Student: A tyrosine in a target loop catches my eye, with several nanobody residues gathered around it. The target is a DUF995 domain-containing protein from Caulobacteraceae.

Target sequence: MLPMIFALALSAAPAPQSNAMGGDWVVDLSAKESEPYFKGMSLVLEADGRVTGSFYDSAIEAGRWREARGRTCVSFRTSEGKGPYHTSACLKGGAVEGQTWAEHRNFVFVWNARRATPADRAAPWW

Starting nanobody: QVQLQESGGGLVQAGGSLRLSCAASGSISSNDEMGWYRQAPGKQREFVAISYRGRTYYAGSVKGRFTISRDNAKNTVYLQMNSLEPEDTAVYYCNVKMFLNQYWGQGTQVTVSA

Predicted complex (target, then binder):
């Protein structure tokens, strides 16, 4: 009689899967080149479709990701204490293209992000 | 919605000191970034100093000579500039960064004579 549980997979917690959109990003919020405005974004794309991390020194809430139609995209919420900010962004050509909707401010900002370097993570705006 | 007014610029001899002030009108959180940038003629605007969430940062060229400080109750940021050099001559701009927005003052001229 075979033991019914020897095939019990130790359902190991899913190993973190590297996703090309995961990691640290510099978000360019500059309205014009002469007035630089950067902030950090850190993304963890979990195998179960969750996104965790931070954007603009705020924890990501309710983050989800999906790969579809040839692209990987995330959506998530952050808050600075005055109300929610909703971000949607996609990986494109090694960069991230995104937008943040601040419904409580009646405002949308369109932005790009690039990979962060060690120097970026040491910067005052990180 | 936020207006910034710089003051304290002027003409000073090398080795001298100036204190810049920037008063903000409008809603600013104590967690918002406030700072100073400068632009010399023919150059791009450059970072000088910021105060953000209890942290301060300085450009390498001013570190040890300039001190940023902040009075959150008055929505005011200061730049104490010591040991001034002719290379510090520029228009100094106050800057506030809020989530996704930033605001600039009109600038105050600082001129350091040899």
């Amino acid at each position: 009689m075979l033991p019914m549980i020897f095939a019990l997979a130790l359902s190991a917690a899913p190993a973190p899967q590297s996703n090309a959109m995961g990691g640290d990003w510099v978000v360019d919020l500059s309205a014009k080149e002469s007035e630089p405005y950067f902030k950090g974004m850190s993304l963890v794309l979990e195998a179960d479709g969750r996104v965790t991390g931070s954007f603009y020194d705020s924890a990501i809430e309710a983050g989800r990701w999906r790969e579809a139609r040839g692209r990987t995209c995330v959506s998530f919420r952050t808050s600075e204490g005055k109300g929610p900010y909703h971000t949607s962004a996609c990986l494109k050509g090694g960069a991230v293209e995104g937008q943040t909707w601040a419904e409580h401010r009646n405002f949308v900002f369109v932005w790009n992000a690039r990979r962060a370097t060690p120097a970026d993570r040491a910067a005052p705006w990180w | 919605q936020v207006q910034l007014q710089e003051s304290g610029g002027g003409l000073v001899q090398a080795g001298g000191s100036l204190r810049l002030s920037c008063a903000a009108s409008g809603s600013i959180s104590s967690n918002d970034e406030m700072g100073w940038y400068r632009q010399a003629p023919g150059k791009q605007r450059e970072f000088v100093a910021i105060s953000y969430r209890g942290r301060t940062y300085y450009a390498g060229s001013v570190k040890g000579r300039f001190t940023i400080s902040r009075d959150n109750a008055k929505n005011t940021v200061y730049l104490q500039m010591n040991s001034l050099e002719p290379e510090d001559t520029a228009v100094y701009y106050c800057n506030v960064k809020m989530f996704l927005n930033q605001y600039w003052g009109q600038g105050t001229q600082v001129t350091v004579s040899a």

Tutor: That is the target's Y37, beside the binder's CDR3. Every structure and binding effect we discuss is predicted by computation, with nothing measured. Numbering runs sequentially along each chain, without an antibody scheme, and mutations are always in the binder.

Student: The first is N31Y, in CDR1, where the asparagine has no steady target contact. What happens?

Tutor: The variant ranks about level with the start, which remains the current lead. The tyrosine rests against target E80 and G81, and binder D32 pairs with target K82. Contacts fade elsewhere, perhaps cancelling the gain.

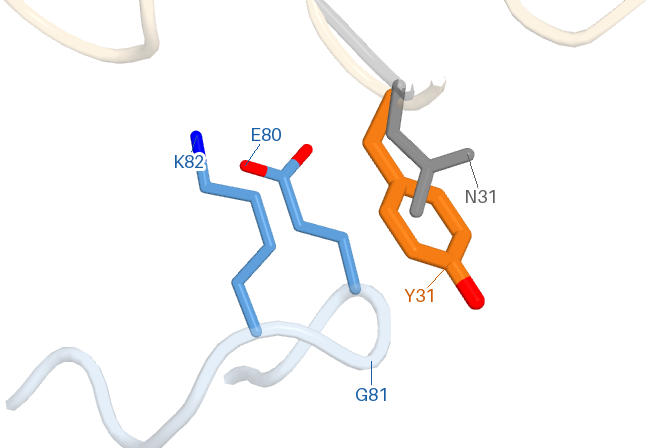
N31Y near target E80, G81 and K82, with the old binder overlaid on the new pose, the old side chain gray, the new one orange and target residues blue. Throughout, dashed lines are the polar contacts of just the one model drawn; some don't hold up in repeat predictions, and the text doesn't count them.

Student: In CDR3, L100 packs against target L29, Y85, T100 and F107, and its backbone hydrogen-bonds to Y37. What about L100S?

Tutor: It comes out far behind in the prediction, with no reliable pose. Serine is probably too small and polar for this largely hydrophobic patch.

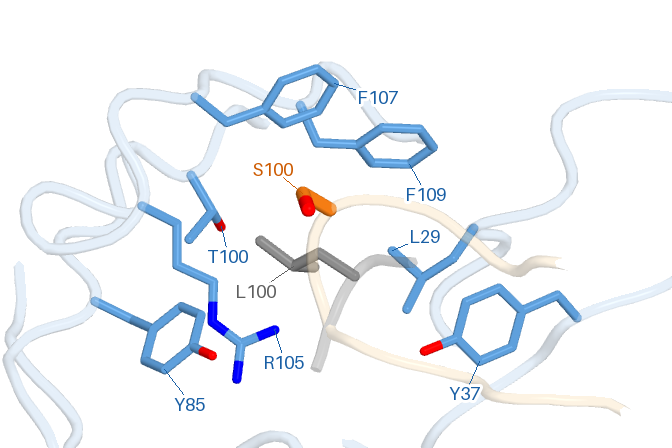
L100S with target L29, Y85, T100 and F107.

Student: Next door, N101 makes a backbone hydrogen bond to target Y37. How does N101R fare?

Tutor: The ranking hardly moves, so asparagine stays. Arginine reaches target F107, but that backbone bond goes, as does one from binder M98 to target Y56. It looks like an even trade.

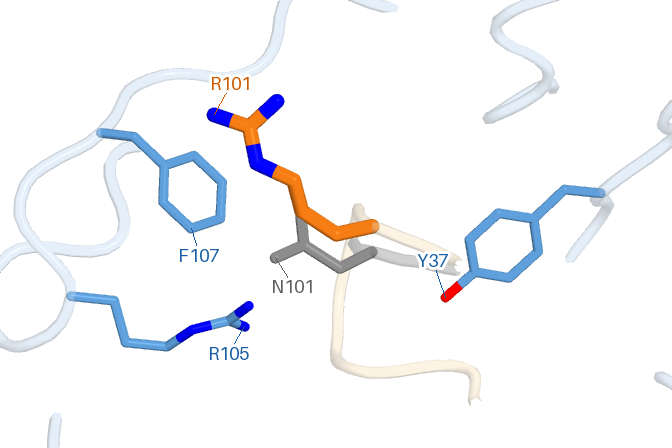
N101R with target Y37, R105 and F107.

Student: In CDR2, Y52 lies against target D57 and hydrogen-bonds to it. What does Y52E do?

Tutor: It ranks far lower, and the binder cannot be placed with confidence. Glutamate likely brings a repelling negative charge to an aspartate that previously had a hydrogen-bond donor.

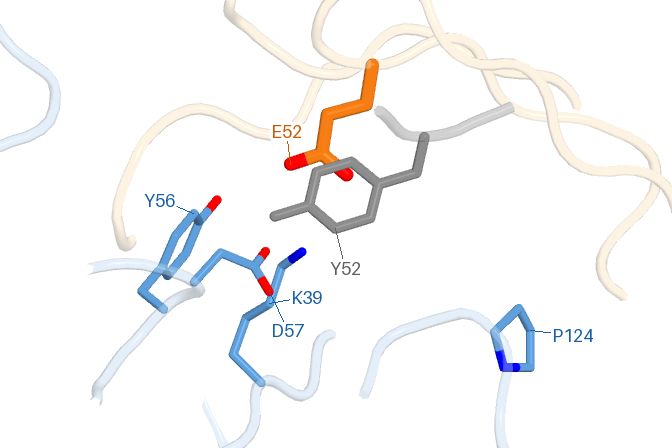
Y52E with target K39, Y56 and D57.

Student: And Y52D, replacing that same partner of D57 with a shorter acid?

Tutor: It too falls far behind, without a trustworthy pose. Both acids fare badly, which points to charge more than length.

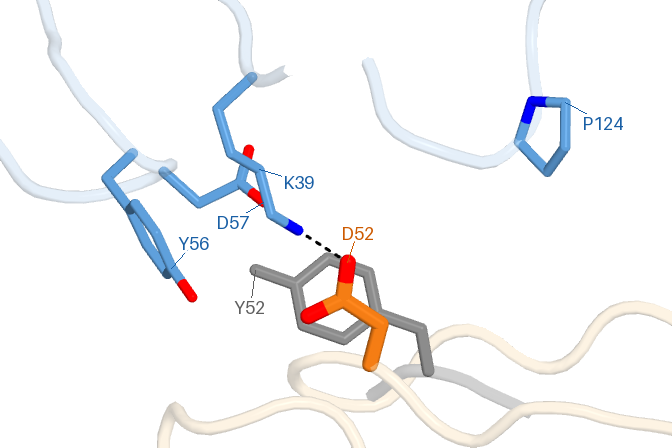
Y52D with target K39, Y56 and D57.

Student: The neighboring R53 also rests against target D57. How about R53D?

Tutor: Much lower in the ranking, and no dependable pose emerges. A positive side chain turns negative beside D57, so repulsion is again the likely cause.

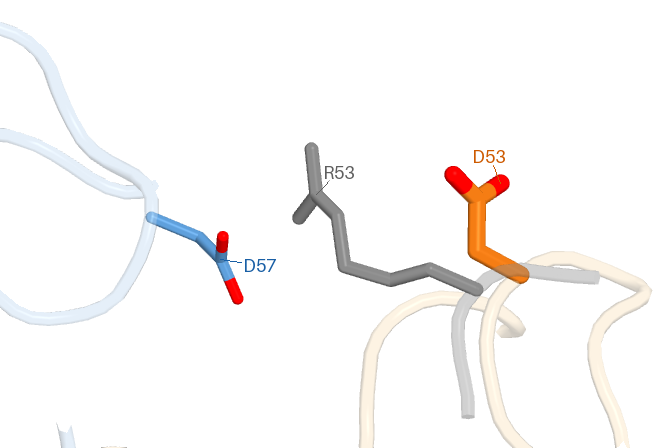
R53D near target D57, with the variant overlaid on the earlier design's pose.

Student: Back to L100, the leucine against target L29, Y85, T100 and F107. What comes of L100P?

Tutor: It comes out ahead in the prediction and becomes the current lead. Proline sits against target F107 and F109. Binder F99 takes over the contacts with L29 and T100 and the backbone bond to Y37, while leaving F55, and binder M98 loses its backbone bonds. Proline restricts the backbone, so it may hold CDR3 in a shape that seats F99 better.

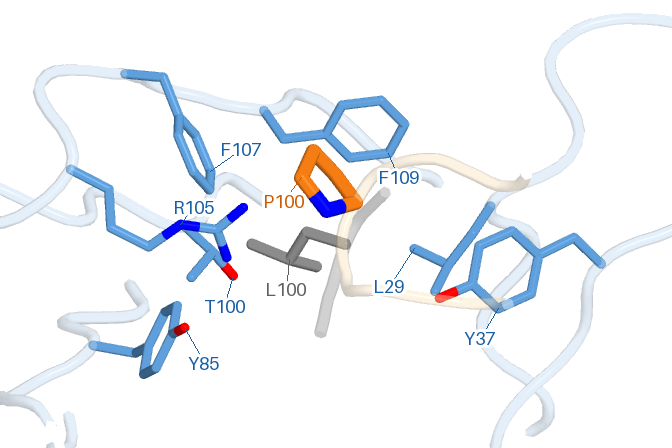
L100P with target L29, Y37, T100, F107 and F109.

Student: With P100 now against target F107 and F109, what does P100D do?

Tutor: The variant drops far below the current lead and has no convincing pose. Pressing a carboxylate against two phenyl rings probably costs it water without offering a polar partner.

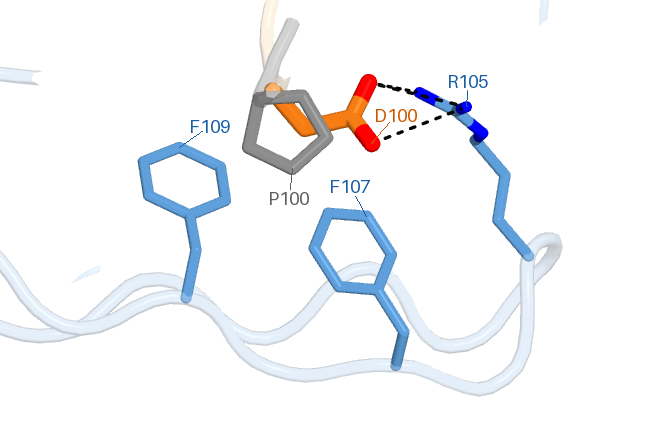
P100D with target R105, F107 and F109.

Student: Binder F99 touches target L29, Y56, Y85, T100, F107 and F109, with backbone bonds to Y37 and R105. What about F99N?

Tutor: That ranks lower. Asparagine keeps Y56, F109 and the bond to R105, and hydrogen-bonds to target E80, but loses the other partners. The new polar bond apparently cannot replace the broad packing of a ring.

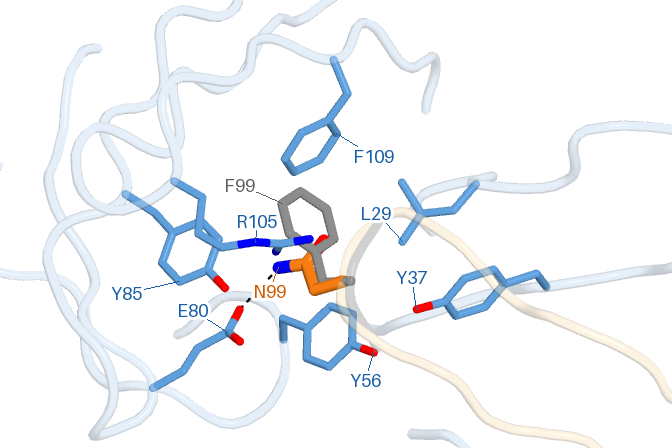
F99N with target L29, Y56, E80, Y85 and F109.

Student: Further along CDR3, Q102 lies on target Y37 and hydrogen-bonds to the backbone of E35. How does Q102R do?

Tutor: It comes out far behind. Arginine still lies on Y37, but bonds to the backbone of target P36 instead. Glutamine's reach may suit this loop better, though so small a shift does not explain so large a drop.

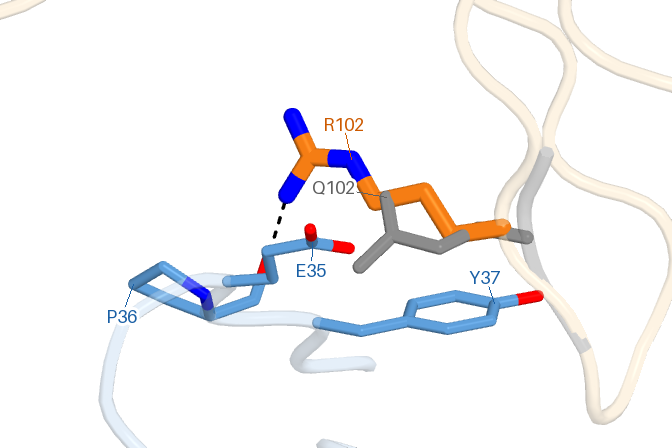
Q102R with target E35, P36 and Y37.

Student: P100I puts a branched hydrophobic residue where proline meets target F107 and F109. What is the result?

Tutor: A much lower rank. Isoleucine keeps both rings and adds target T100, and binder N101 bonds to target R105. However, binder F99 loses L29 and F107, suggesting that isoleucine unseats its neighbor.

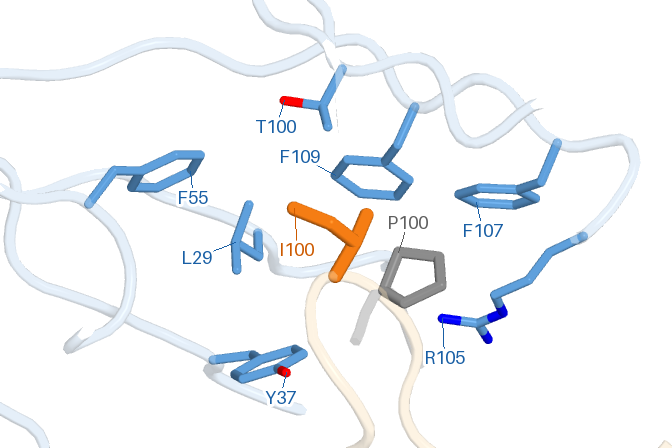
P100I with target L29, T100, F107 and F109.

Student: In the current lead, N101 only grazes target Y37. What happens with N101W?

Tutor: This variant ranks higher and takes over as the current lead, keeping P100. Tryptophan packs against target F107 and F109 and makes a backbone bond to Y37. Binder F99 regains target F55, although the salt bridge from binder E33 to target K39 lapses. A broad indole plausibly suits this aromatic surface.

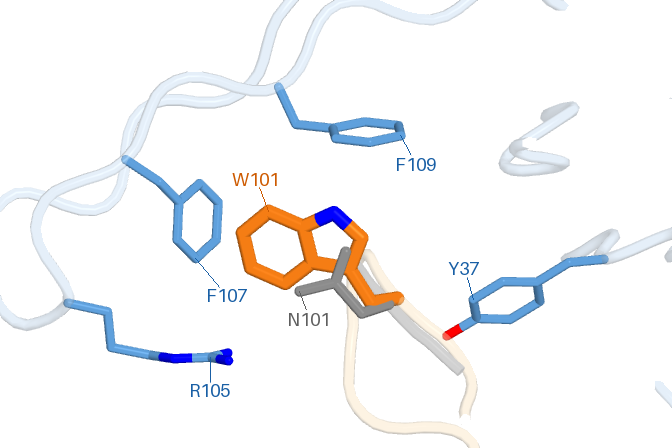
N101W with target Y37, F107 and F109.

Student: So E33, in CDR1, now just brushes target K39. What about E33Y?

Tutor: It falls behind in the prediction. Tyrosine finds no lasting contact. Even without a steady salt bridge, glutamate may benefit from the lysine's nearby positive charge.

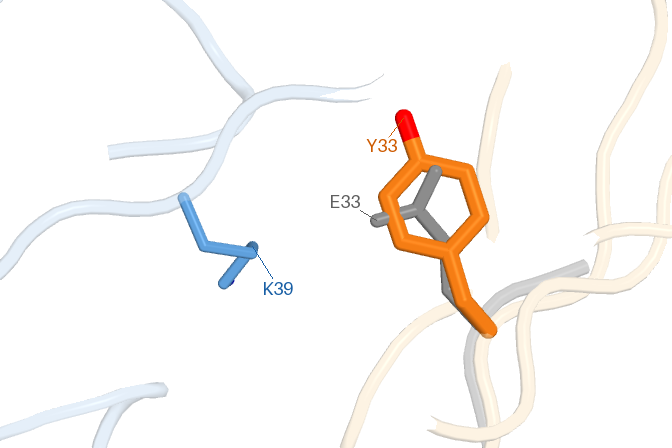
E33Y with target K39.

Student: P100F swaps the proline against target F107 and F109 for an aromatic ring. How does it rank?

Tutor: Far lower. Phenylalanine touches target L29, F55, Y85 and T100 as well as both rings, but binder F99 loses L29 and its backbone bond to R105. The neighbors seem to compete for one space, so extra contacts need not mean a better fit.

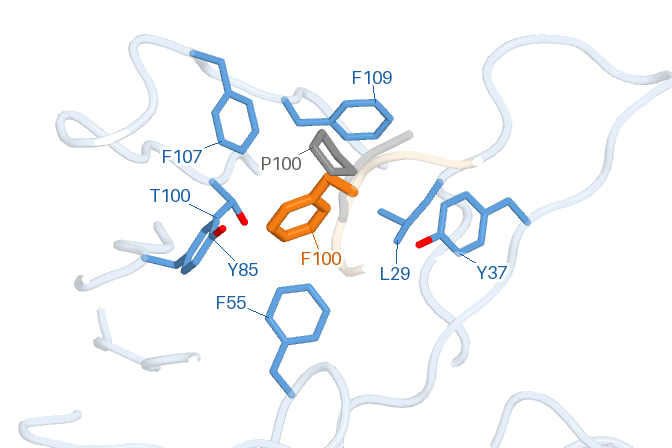
P100F with target L29, F55, Y85, F107 and F109.

Student: Y52 still packs against target D57 and hydrogen-bonds to it. What does Y52Q change?

Tutor: The two come out about even, and tyrosine stays. Glutamine hydrogen-bonds to target D57 and K39, binder E33 recovers its salt bridge, and binder N31 bonds to the backbone of target E80. A neutral amide can apparently stand in for the ring.

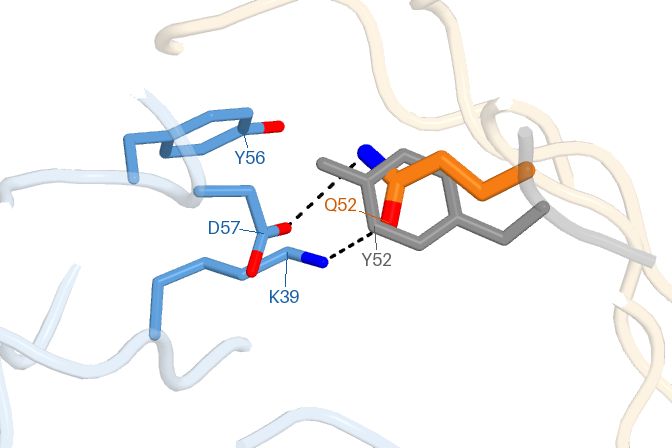
Y52Q with target K39, Y56 and D57.

Student: W101 covers target F107 and F109, with its backbone bonded to Y37. And W101M?

Tutor: Methionine ranks lower. It leaves both rings and scarcely reaches Y37, though the E33 salt bridge returns. A flexible hydrophobic chain seems a poor substitute for the flat indole.

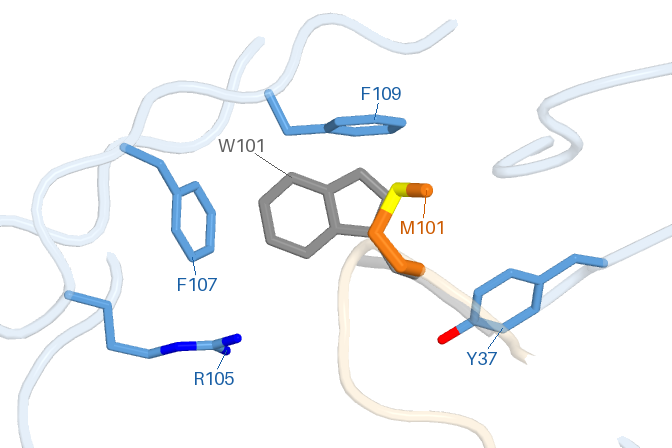
W101M with target Y37, F107 and F109.

Student: What about P100E, again replacing the proline on target F107 and F109?

Tutor: The prediction puts it far behind. Glutamate keeps both rings and forms a salt bridge with target R105. Yet binder F99, while gaining F109, loses L29, F107 and its bond to R105. As with isoleucine and phenylalanine, disturbing F99 may outweigh the gains.

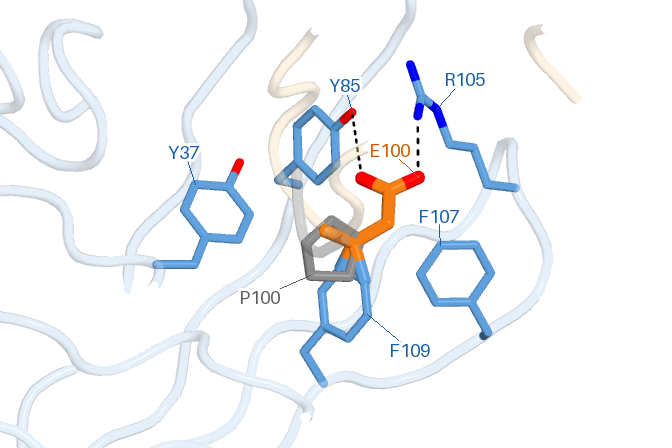
P100E with target R105, F107 and F109.

Student: Y52N puts a short amide in place of the tyrosine that packs and bonds against target D57. How does it fare?

Tutor: It comes out ahead and is the new current lead. Asparagine keeps the hydrogen bond to D57, and binder E33 pairs with target K39 again. A compact neutral donor may fit best, but glutamine made these bonds too, so contacts alone do not explain the advantage.

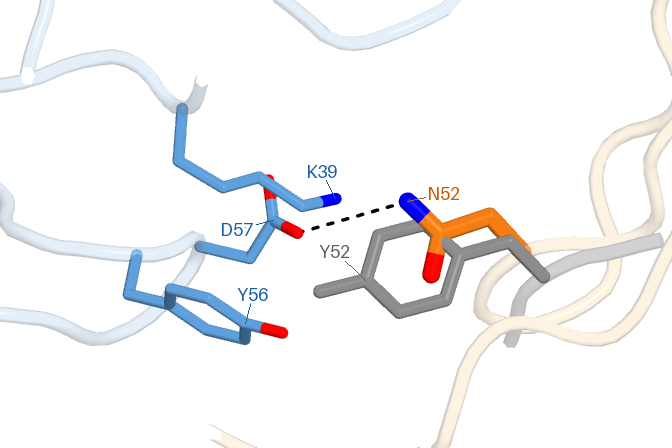
Y52N with target K39, Y56 and D57.

Student: N52 now hydrogen-bonds to target D57. What does the similarly sized leucine do, in N52L?

Tutor: It ranks lower, so asparagine stays. Leucine cannot make that bond and only skims target K39 and P124. Polarity seems to matter here as well as size.

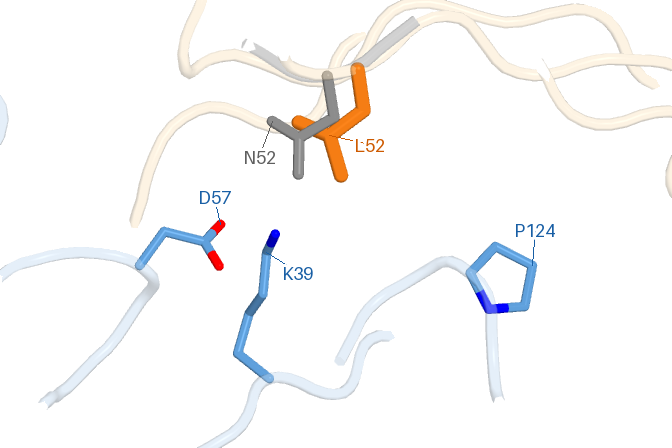
N52L with target K39, D57 and P124.

Student: Which design is best overall?

Tutor: The one carrying L100P, N101W and Y52N. It ranks far higher than the start, with a confidently predicted interface.

Final nanobody: QVQLQESGGGLVQAGGSLRLSCAASGSISSNDEMGWYRQAPGKQREFVAISNRGRTYYAGSVKGRFTISRDNAKNTVYLQMNSLEPEDTAVYYCNVKMFPWQYWGQGTQVTVSA

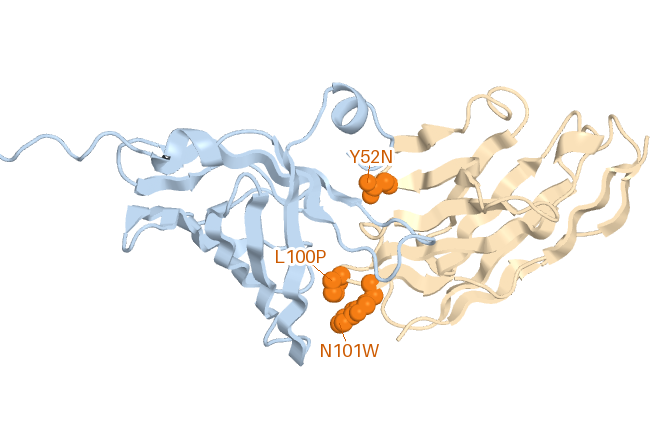
The final complex, with the target pale blue, the binder pale orange and side chains that differ from the start as orange spheres.

Student: What does this target want from a binder?

Tutor: The predictions favor a closely fitted CDR3 on its hydrophobic patch. Binder F99 supplies a ring against target L29, F55, Y56, Y85, T100 and F107. A compact, rigid P100 meets F107 and F109, and a broad aromatic W101 covers F107 while its backbone bonds to Y37. Q102 does best left as glutamine, lying on Y37 and bonding to the E35 backbone.

Around that core, they favor a small neutral hydrogen-bond donor at binder position 52, arginine at 53 beside target D57, and glutamate at 33 near target K39. Binder F47, I50 and Y57 also touch target P124, and W104 meets target E35, but no variant tests them.

The predictions argue against acids at 52 or 53, leucine at 52, arginine at 102, and giving up the rings at 99 or 101. At 100, they disfavor serine, acids and even hydrophobic side chains that unsettle F99.